The target is a guanylate kinase-like domain-containing protein from the Patescibacteria group.

Target sequence: MRLINFEMSKFLLLLGASGVGKSTIINELKKLDPRFVYISPFMTRPLREGEDEKVSVDKETFKELEDAGKFVIVNELYGISYGTPYEPIVDAFDSGNFPVLDFPISRLDVVKKIFPGQLYIVYVYPPSLEILRERLKSRPERMRESEEEIERMGESKETFELSVVNHEGHTKEVAETIYRGYLESLTKESKE

Starting minibinder: QREFIYDLAGRIYRIQRRRFKERAREGDGSESYSEFMRAYFRALRKLLKAEDDEEALALFEELQ

Predicted complex (target, then binder):
Amino acid sequence: MRLINFEMSKFLLLLGASGVGKSTIINELKKLDPRFVYISPFMTRPLREGEDEKVSVDKETFKELEDAGKFVIVNELYGISYGTPYEPIVDAFDSGNFPVLDFPISRLDVVKKIFPGQLYIVYVYPPSLEILRERLKSRPERMRESEEEIERMGESKETFELSVVNHEGHTKEVAETIYRGYLESLTKESKE
Amino acid sequence: QREFIYDLAGRIYRIQRRRFKERAREGDGSESYSEFMRAYFRALRKLLKAEDDEEALALFEELQ
Repeated sequence: MRLINFEMSKFLLLLGASGVGKSTIINELKKLDPRFVYISPFMTRPLREGEDEKVSVDKETFKELEDAGKFVIVNELYGISYGTPYEPIVDAFDSGNFPVLDFPISRLDVVKKIFPGQLYIVYVYPPSLEILRERLKSRPERMRESEEEIERMGESKETFELSVVNHEGHTKEVAETIYRGYLESLTKESKE
Repeated sequence: QREFIYDLAGRIYRIQRRRFKERAREGDGSESYSEFMRAYFRALRKLLKAEDDEEALALFEELQ
């Protein structure tokens, strides 16, 4: 009897500082292949401009959802809770789709523990810290978040399948690089 | 706090994935990946509700 070769979908994890262009990369990925599905996090802060695909709930609702077992991963950053819902992930795998998660470096170790062999991890760098600071100069809250993520990255011993630089005007090429690497990872048998 | 629970979850994942691969290999190919993932998510949800390491270990032994 032969082993069944499972070319299973993986989580595409996109890491990187706020303002580095992860949402634009995700949009380009969806244009390249409509099987990419962004997994919308729940969070306890108001939506920011352009956050149409995230879900804002109050703390009581968040707690109710958490207690009902609706989240596979819960994070807290800056007093804000974030929940990754499990049902859209299962639906994506069931449909042969590619779930995409926007995720902080500080919780990567947890995801690696609970989904061993099912991650394709990409770290997205800005072209330079100077460019990132210029993008965020009018948004000090986001600049603080970005600086803390960069600091955590500098202290981290975590490894990634891919690191990319999101050069201005080249997000389409960055997405193509991620796409090729992701597809290649699906054709290899996972070791656990 | 939660590190022990996460370690147990990963162990359940590996056990259930191995069993799924064995059933799929020996069966007629009707086993679905989504059914495996749903079973794992049910186990994960139970483990995440554990209030301490002793409860988590008891749930792990029941779930494996």

All structures and binding effects here are model predictions, and none is an experimental finding.

## Positions 25 and 40

The variant with R to E at position 25 and Y to D at position 40, set against the starting design, was predicted to bind far more weakly. No reliable pose emerged. In the binder's second helix, Y40 had rested on target F115 and hydrogen-bonded to the I114 backbone, whereas R25, in the first, only grazed target R2. Replacing a ring with a short carboxylate was the likelier problem, though neither substitution was tested alone.

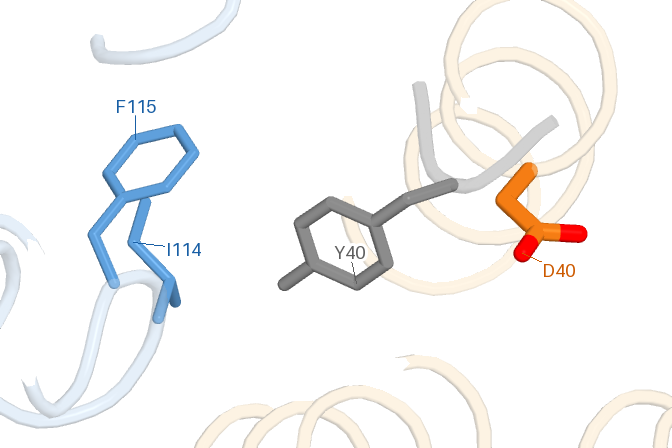
Y to D at position 40 beside target I114 and F115, overlaid on the earlier pose, with the old side chain gray, the new orange and target residues blue. Throughout, dashed lines are the polar contacts of just the one model drawn; some don't hold up in repeat predictions, and the text doesn't count them.

## Positions 37 and 45

M to R at position 37 with R to L at position 45 left predicted binding about the same. In helix 2, R37 kept the methionine's contact with target F93 and added hydrogen bonds to Q118 and the S9 backbone. L45 still touched target Y86 but gave up the hydrogen bond to it and the contact with G69. The pose shifted, and gains and losses may have cancelled. The starting design remained the current lead.

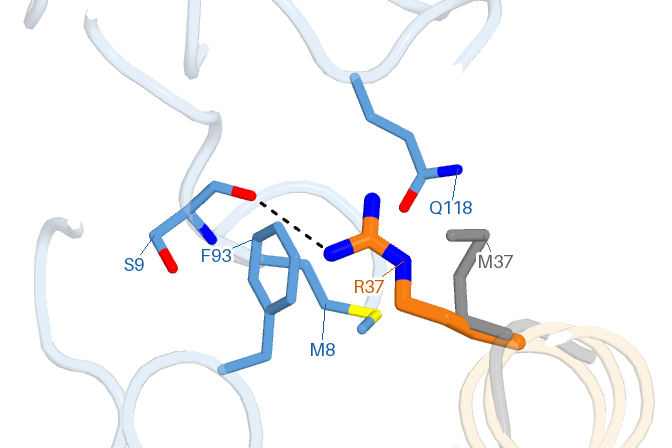
M to R at position 37 near target M8, S9, F93 and Q118, with the old binder overlaid on the new pose.

## Position 6

Changing Y to W at position 6 brought a large predicted loss, with no dependable pose. From helix 1, the tyrosine had lain against target V110, K113 and I114 and hydrogen-bonded to R107. The bulkier indole, which lacks that hydroxyl, probably fitted this surface poorly.

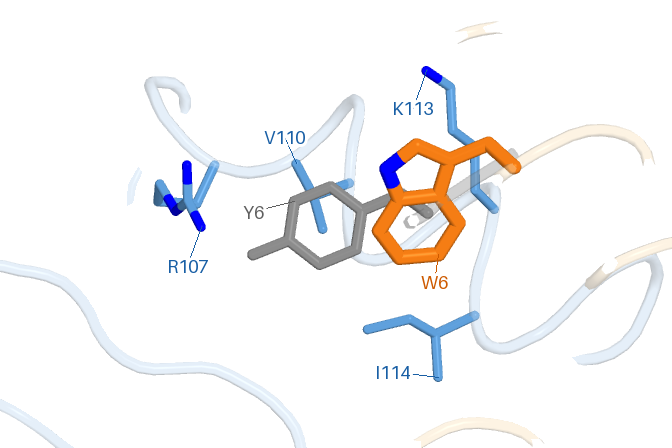
Y to W at position 6 among target R107, V110, K113 and I114.

## Positions 6 and 44

Modelled binding after Y to S at position 6 and L to M at position 44 was far weaker. The complex had no convincing pose. Serine is too short to cover the tyrosine's patch, and methionine altered the helix 2 side chain lying on target V72. Either could have been responsible.

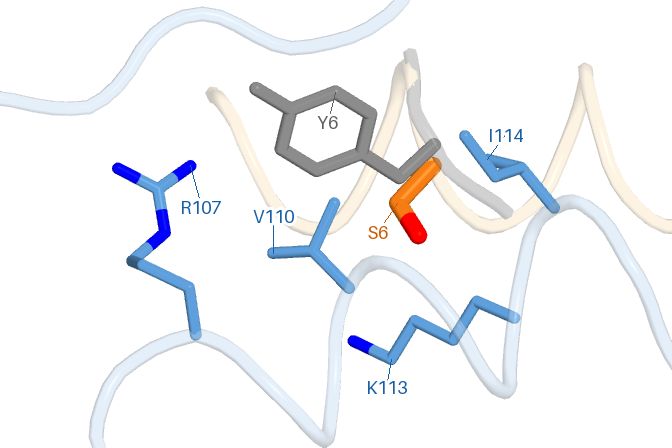
Y to S at position 6 near target R107, V110, K113 and I114, overlaid on the earlier pose.

## Position 44

The variant with L to A at position 44 was a much weaker predicted binder than the current lead, and could not be placed reliably. A methyl group would hardly reach target V72 as leucine had. Leucine may also have supported the packing between the binder's helices.

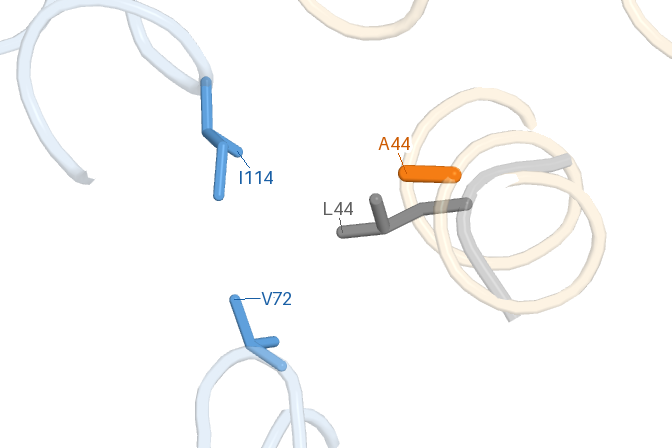
L to A at position 44 beside target V72 and I114.

## Position 9

Substituting A to E at position 9 sharply worsened predicted binding and left the pose uncertain. This helix 1 alanine had only brushed target I114. I suspect there was little room for a longer, charged side chain so near that hydrophobic surface.

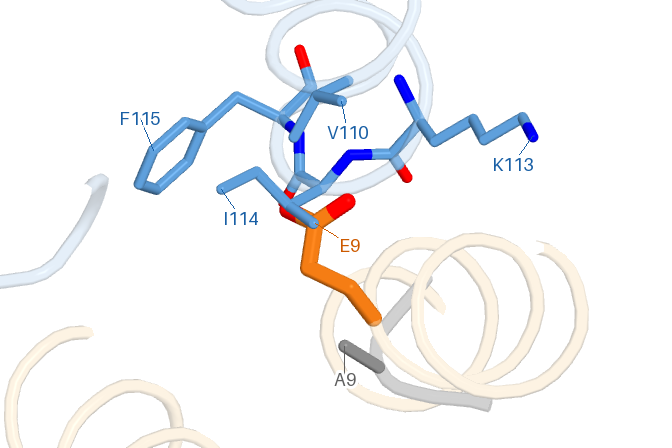
A to E at position 9 near target V110, K113, I114 and F115, overlaid on the earlier pose.

## Position 48

For L to H at position 48, the prediction was little difference. The helix 2 leucine had skimmed target F71 and V72, and histidine skimmed only V72. Elsewhere, binder E3 traded its salt bridge with target K113 for one with R107, and binder R2 and Y6 reached target V74. This peripheral site apparently tolerated a more polar residue, but the substitution was not kept.

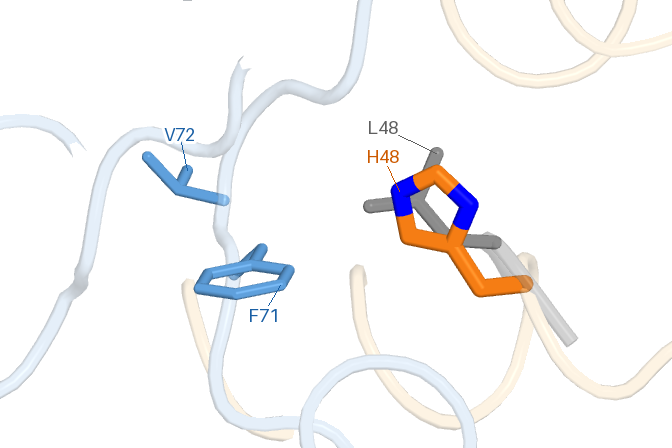
L to H at position 48 beside target F71 and V72.

## Positions 9 and 44

Computed binding after A to E at position 9 and L to F at position 44 was far weaker, without a credible pose. Binder E9 had been just as damaging alone, so this said little about how phenylalanine suited target V72, except that it offered no rescue.

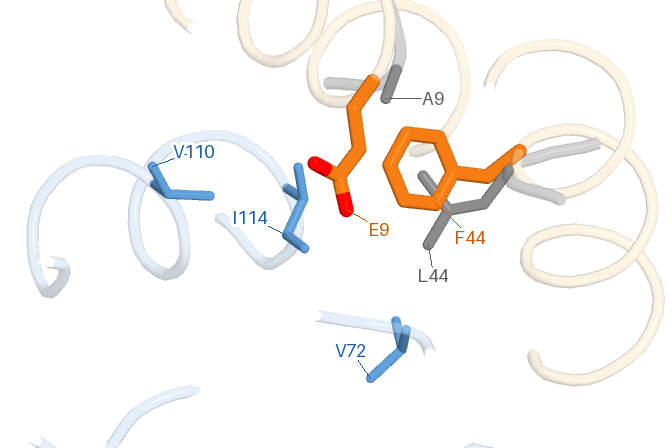
A to E at position 9 and L to F at position 44 near target V72, V110 and I114, overlaid on the earlier pose.

## Positions 31 and 33

The variant with E to A at position 31 and Y to F at position 33 was a stronger predicted binder, and became the current lead. Loop position 31 made no lasting target contact either way. In helix 2, Y33 had packed against target M8 and F93 and hydrogen-bonded to Q118; F33 lost that bond and lay against S9, F93 and Q118. Binder Y13 also reached target F115, S34 met F93, and R17 bonded to the P116 backbone. A ring without the hydroxyl may have settled better, but the credit belongs to the pair.

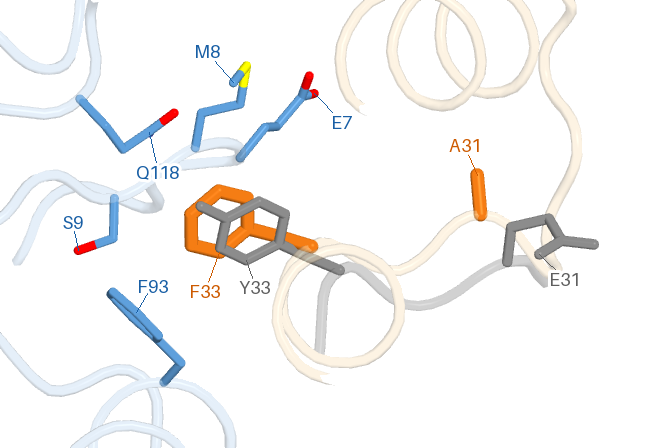
Y to F at position 33 and E to A at position 31, with target E7, M8, S9, F93 and Q118.

## Position 37

Changing M to I at position 37 left modelled binding much as it was, and was not carried forward. In the current lead, methionine touched target F11, F93 and F115, while isoleucine kept only F93. Some other contacts went too, including binder F41's with target V72. Holding F93 seemed to be enough here.

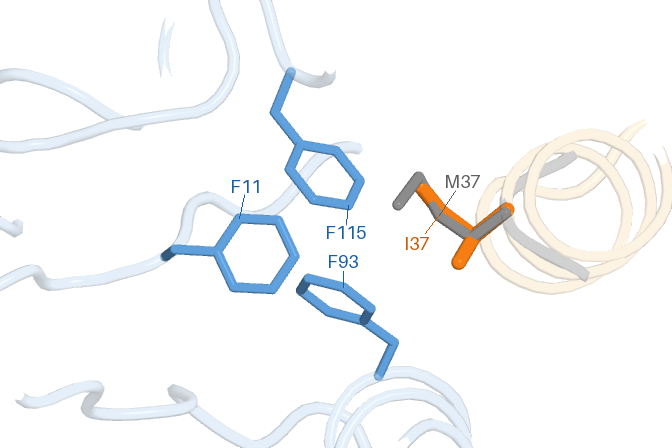
M to I at position 37 beside target F11, F93 and F115.

## Positions 36 and 44

F to W at position 36 together with L to K at position 44 gave a large predicted loss and no trustworthy pose. Binder F36, in helix 2, had no regular target contact, and L44 now only grazed target V72 and I114. A charge beside those aliphatic residues could have been costly, as could extra bulk within the binder.

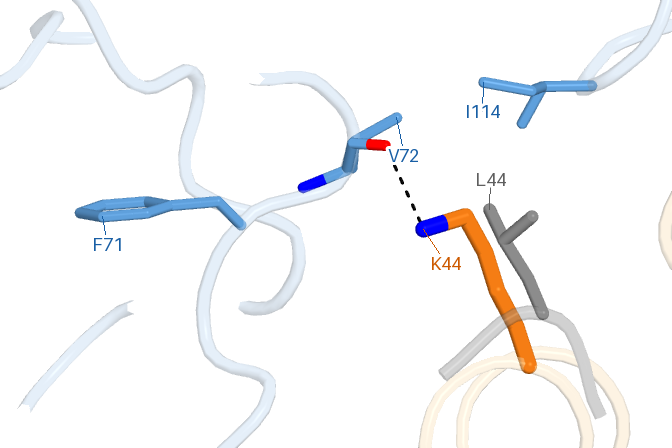
L to K at position 44 near target F71, V72 and I114.

## Positions 10 and 13

Predicted binding after G to A at position 10 and Y to I at position 13 was weaker. In helix 1, A10 packed against target K113, which glycine had scarcely touched. I13 kept the tyrosine's contacts with target F115 and P116 but lost both packing and hydrogen bonding to Q118. That loss is a plausible cause, though the added methyl may have contributed.

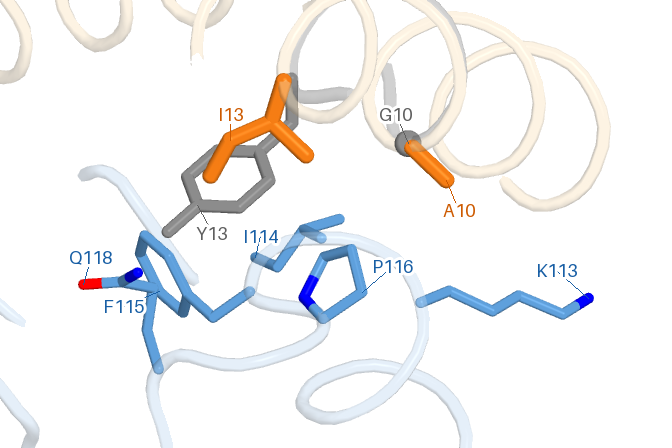
Y to I at position 13 and G to A at position 10 near target K113, I114, F115, P116 and Q118.

## Positions 20 and 45

The variant with F to P at position 20 and R to A at position 45 was predicted to bind far more weakly than the current lead. Its pose was unresolved. Binder F20 had no persistent target contact in the current lead, but proline could have disrupted helix 1. Alanine also removed the long side chain lying against target G69 and Y86, so the cause remained ambiguous.

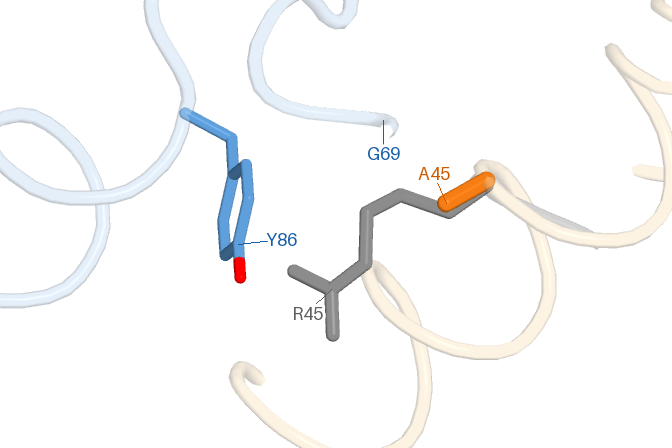
R to A at position 45 beside target G69 and Y86.

## Position 37

Substituting M to Y at position 37 greatly worsened computed binding. Tyrosine kept target F93, exchanged F11 and F115 for M8, and hydrogen-bonded to Q118 and the S9 backbone. Meanwhile, binder F33 lost its contacts with target S9 and F93. Arginine had made the same hydrogen bonds without an overall penalty, so the rigid ring probably did its harm by displacing its neighbor.

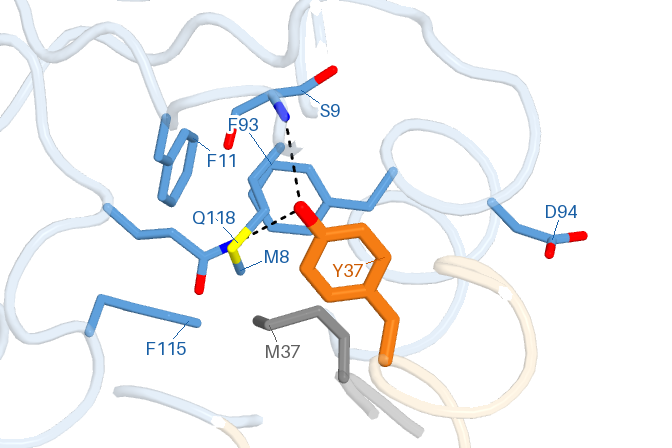
M to Y at position 37 among target M8, S9, F11, F93, D94, F115 and Q118.

## Position 45

With R to Y at position 45, the predicted result was a loss. The side chain left target Y86, kept G69, and reached A68 and D67, bonding to the latter's backbone. Binder R38 gained a salt bridge to target E87, but F41 lost target I89 and S34 lost F93. Since the L45 variant had kept Y86 and held its ground, drifting from that hydrophobic patch may have mattered.

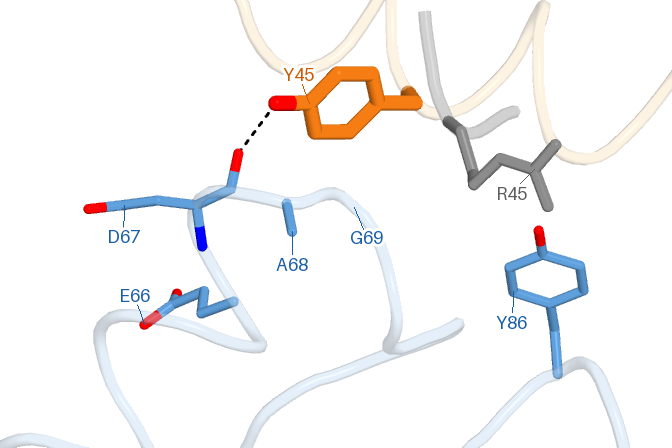
R to Y at position 45 near target E66, D67, A68, G69 and Y86.

## Position 20

Modelled binding after F to N at position 20 was far stronger, and this variant became the current lead. Neither residue touched the target consistently, while binder R17 lost its bond to the target P116 backbone and M37 lost target F11. The contacts did not explain the gain. Possibly a small polar residue suited this part of helix 1 better than an unengaged ring.

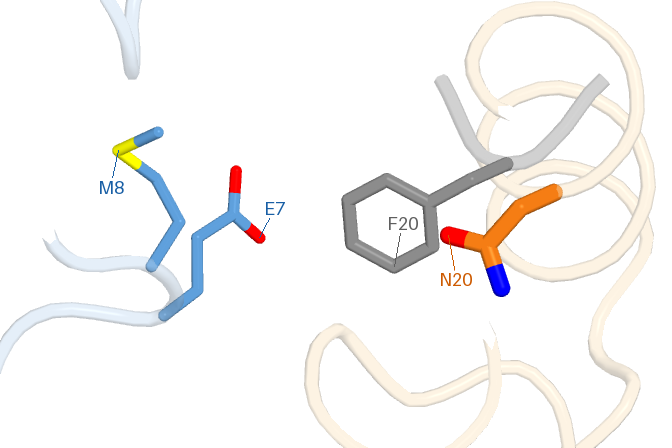
F to N at position 20 near target E7 and M8.

## Positions 33 and 38

The variant with F to M at position 33 and R to A at position 38 was a far weaker predicted binder than the current lead. Binder F33 had rested on target M8 and F93, whereas methionine merely brushed E7 and Q118. Binder R38 had lain across target V90 and formed a salt bridge with D94, and alanine did neither. Both losses from helix 2 could have contributed.

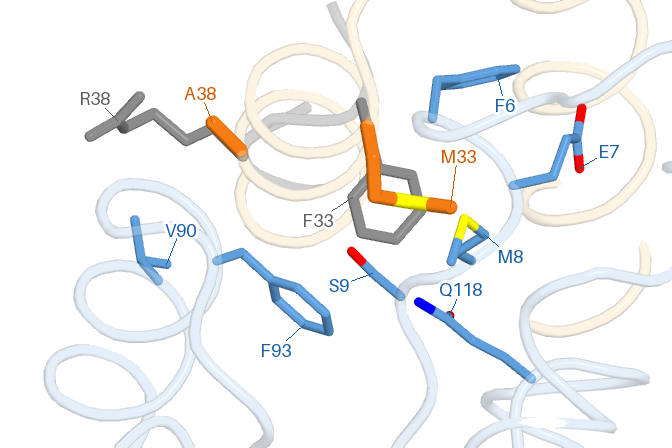
F to M at position 33 and R to A at position 38 near target F6, E7, M8, S9, V90, F93 and Q118.

## Position 49

Changing K to A at position 49 made little difference to predicted binding, and was not kept. The helix 2 lysine had only skimmed target D67, and alanine made no lasting contact. That marginal encounter between opposite charges apparently counted for little.

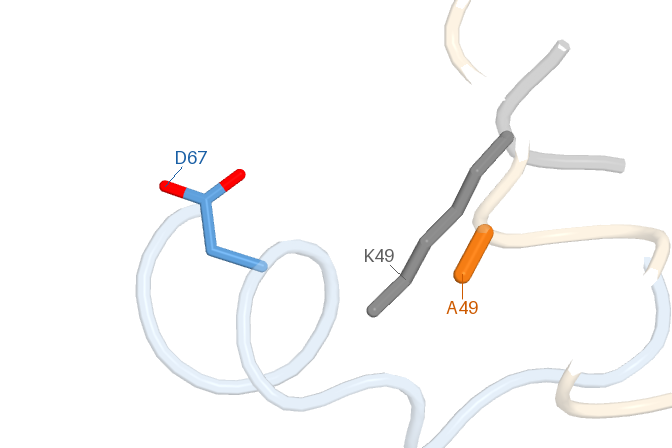
K to A at position 49 beside target D67.

## What this target wants

The best design carried F to N at position 20, E to A at position 31 and Y to F at position 33. It was predicted to bind far better than the start, with a confidently modelled interface.

Final sequence: QREFIYDLAGRIYRIQRRRNKERAREGDGSASFSEFMRAYFRALRKLLKAEDDEEALALFEELQ

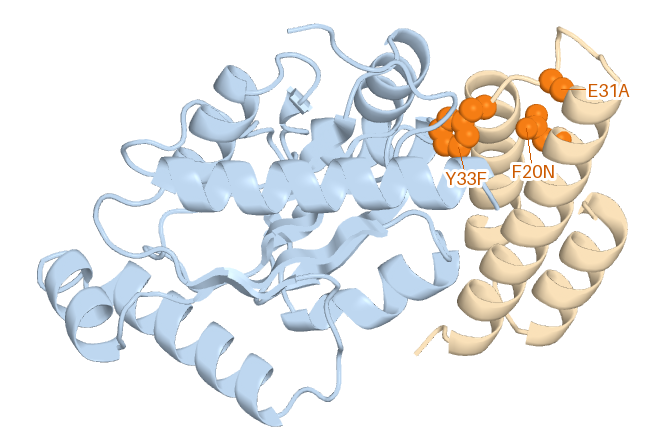
The final complex, with the target pale blue, the binder pale orange and the side chains that differ from the start as orange spheres.

The predictions favor two helices presenting aromatic and aliphatic side chains, flanked by salt bridges. On helix 1, they favor Y6 against target V110, K113 and I114, a small residue at position 9, and Y13 reaching target F115, P116 and Q118. Binder E3 and D7 paired with target K113, though neither was varied.

On helix 2, they favor F33 against target M8 and F93, a non-aromatic side chain at position 37 that touches F93, Y40 on target I114 and F115, and leucine at position 44. Binder F41, never substituted, sat among target Y86, I89, V90 and F115. R38 complemented target V90 and D94, and R45 lay against target G69. The cases for Y13, F33, R38 and Y40 rest on paired substitutions.

The predictions argue against tryptophan at position 6, glutamate at 9, alanine at 44 and tyrosine at 37 or 45, even where it adds hydrogen bonds. Positions 48 and 49 tolerated change, and asparagine was strongly favored at position 20 despite making no lasting contact with the target.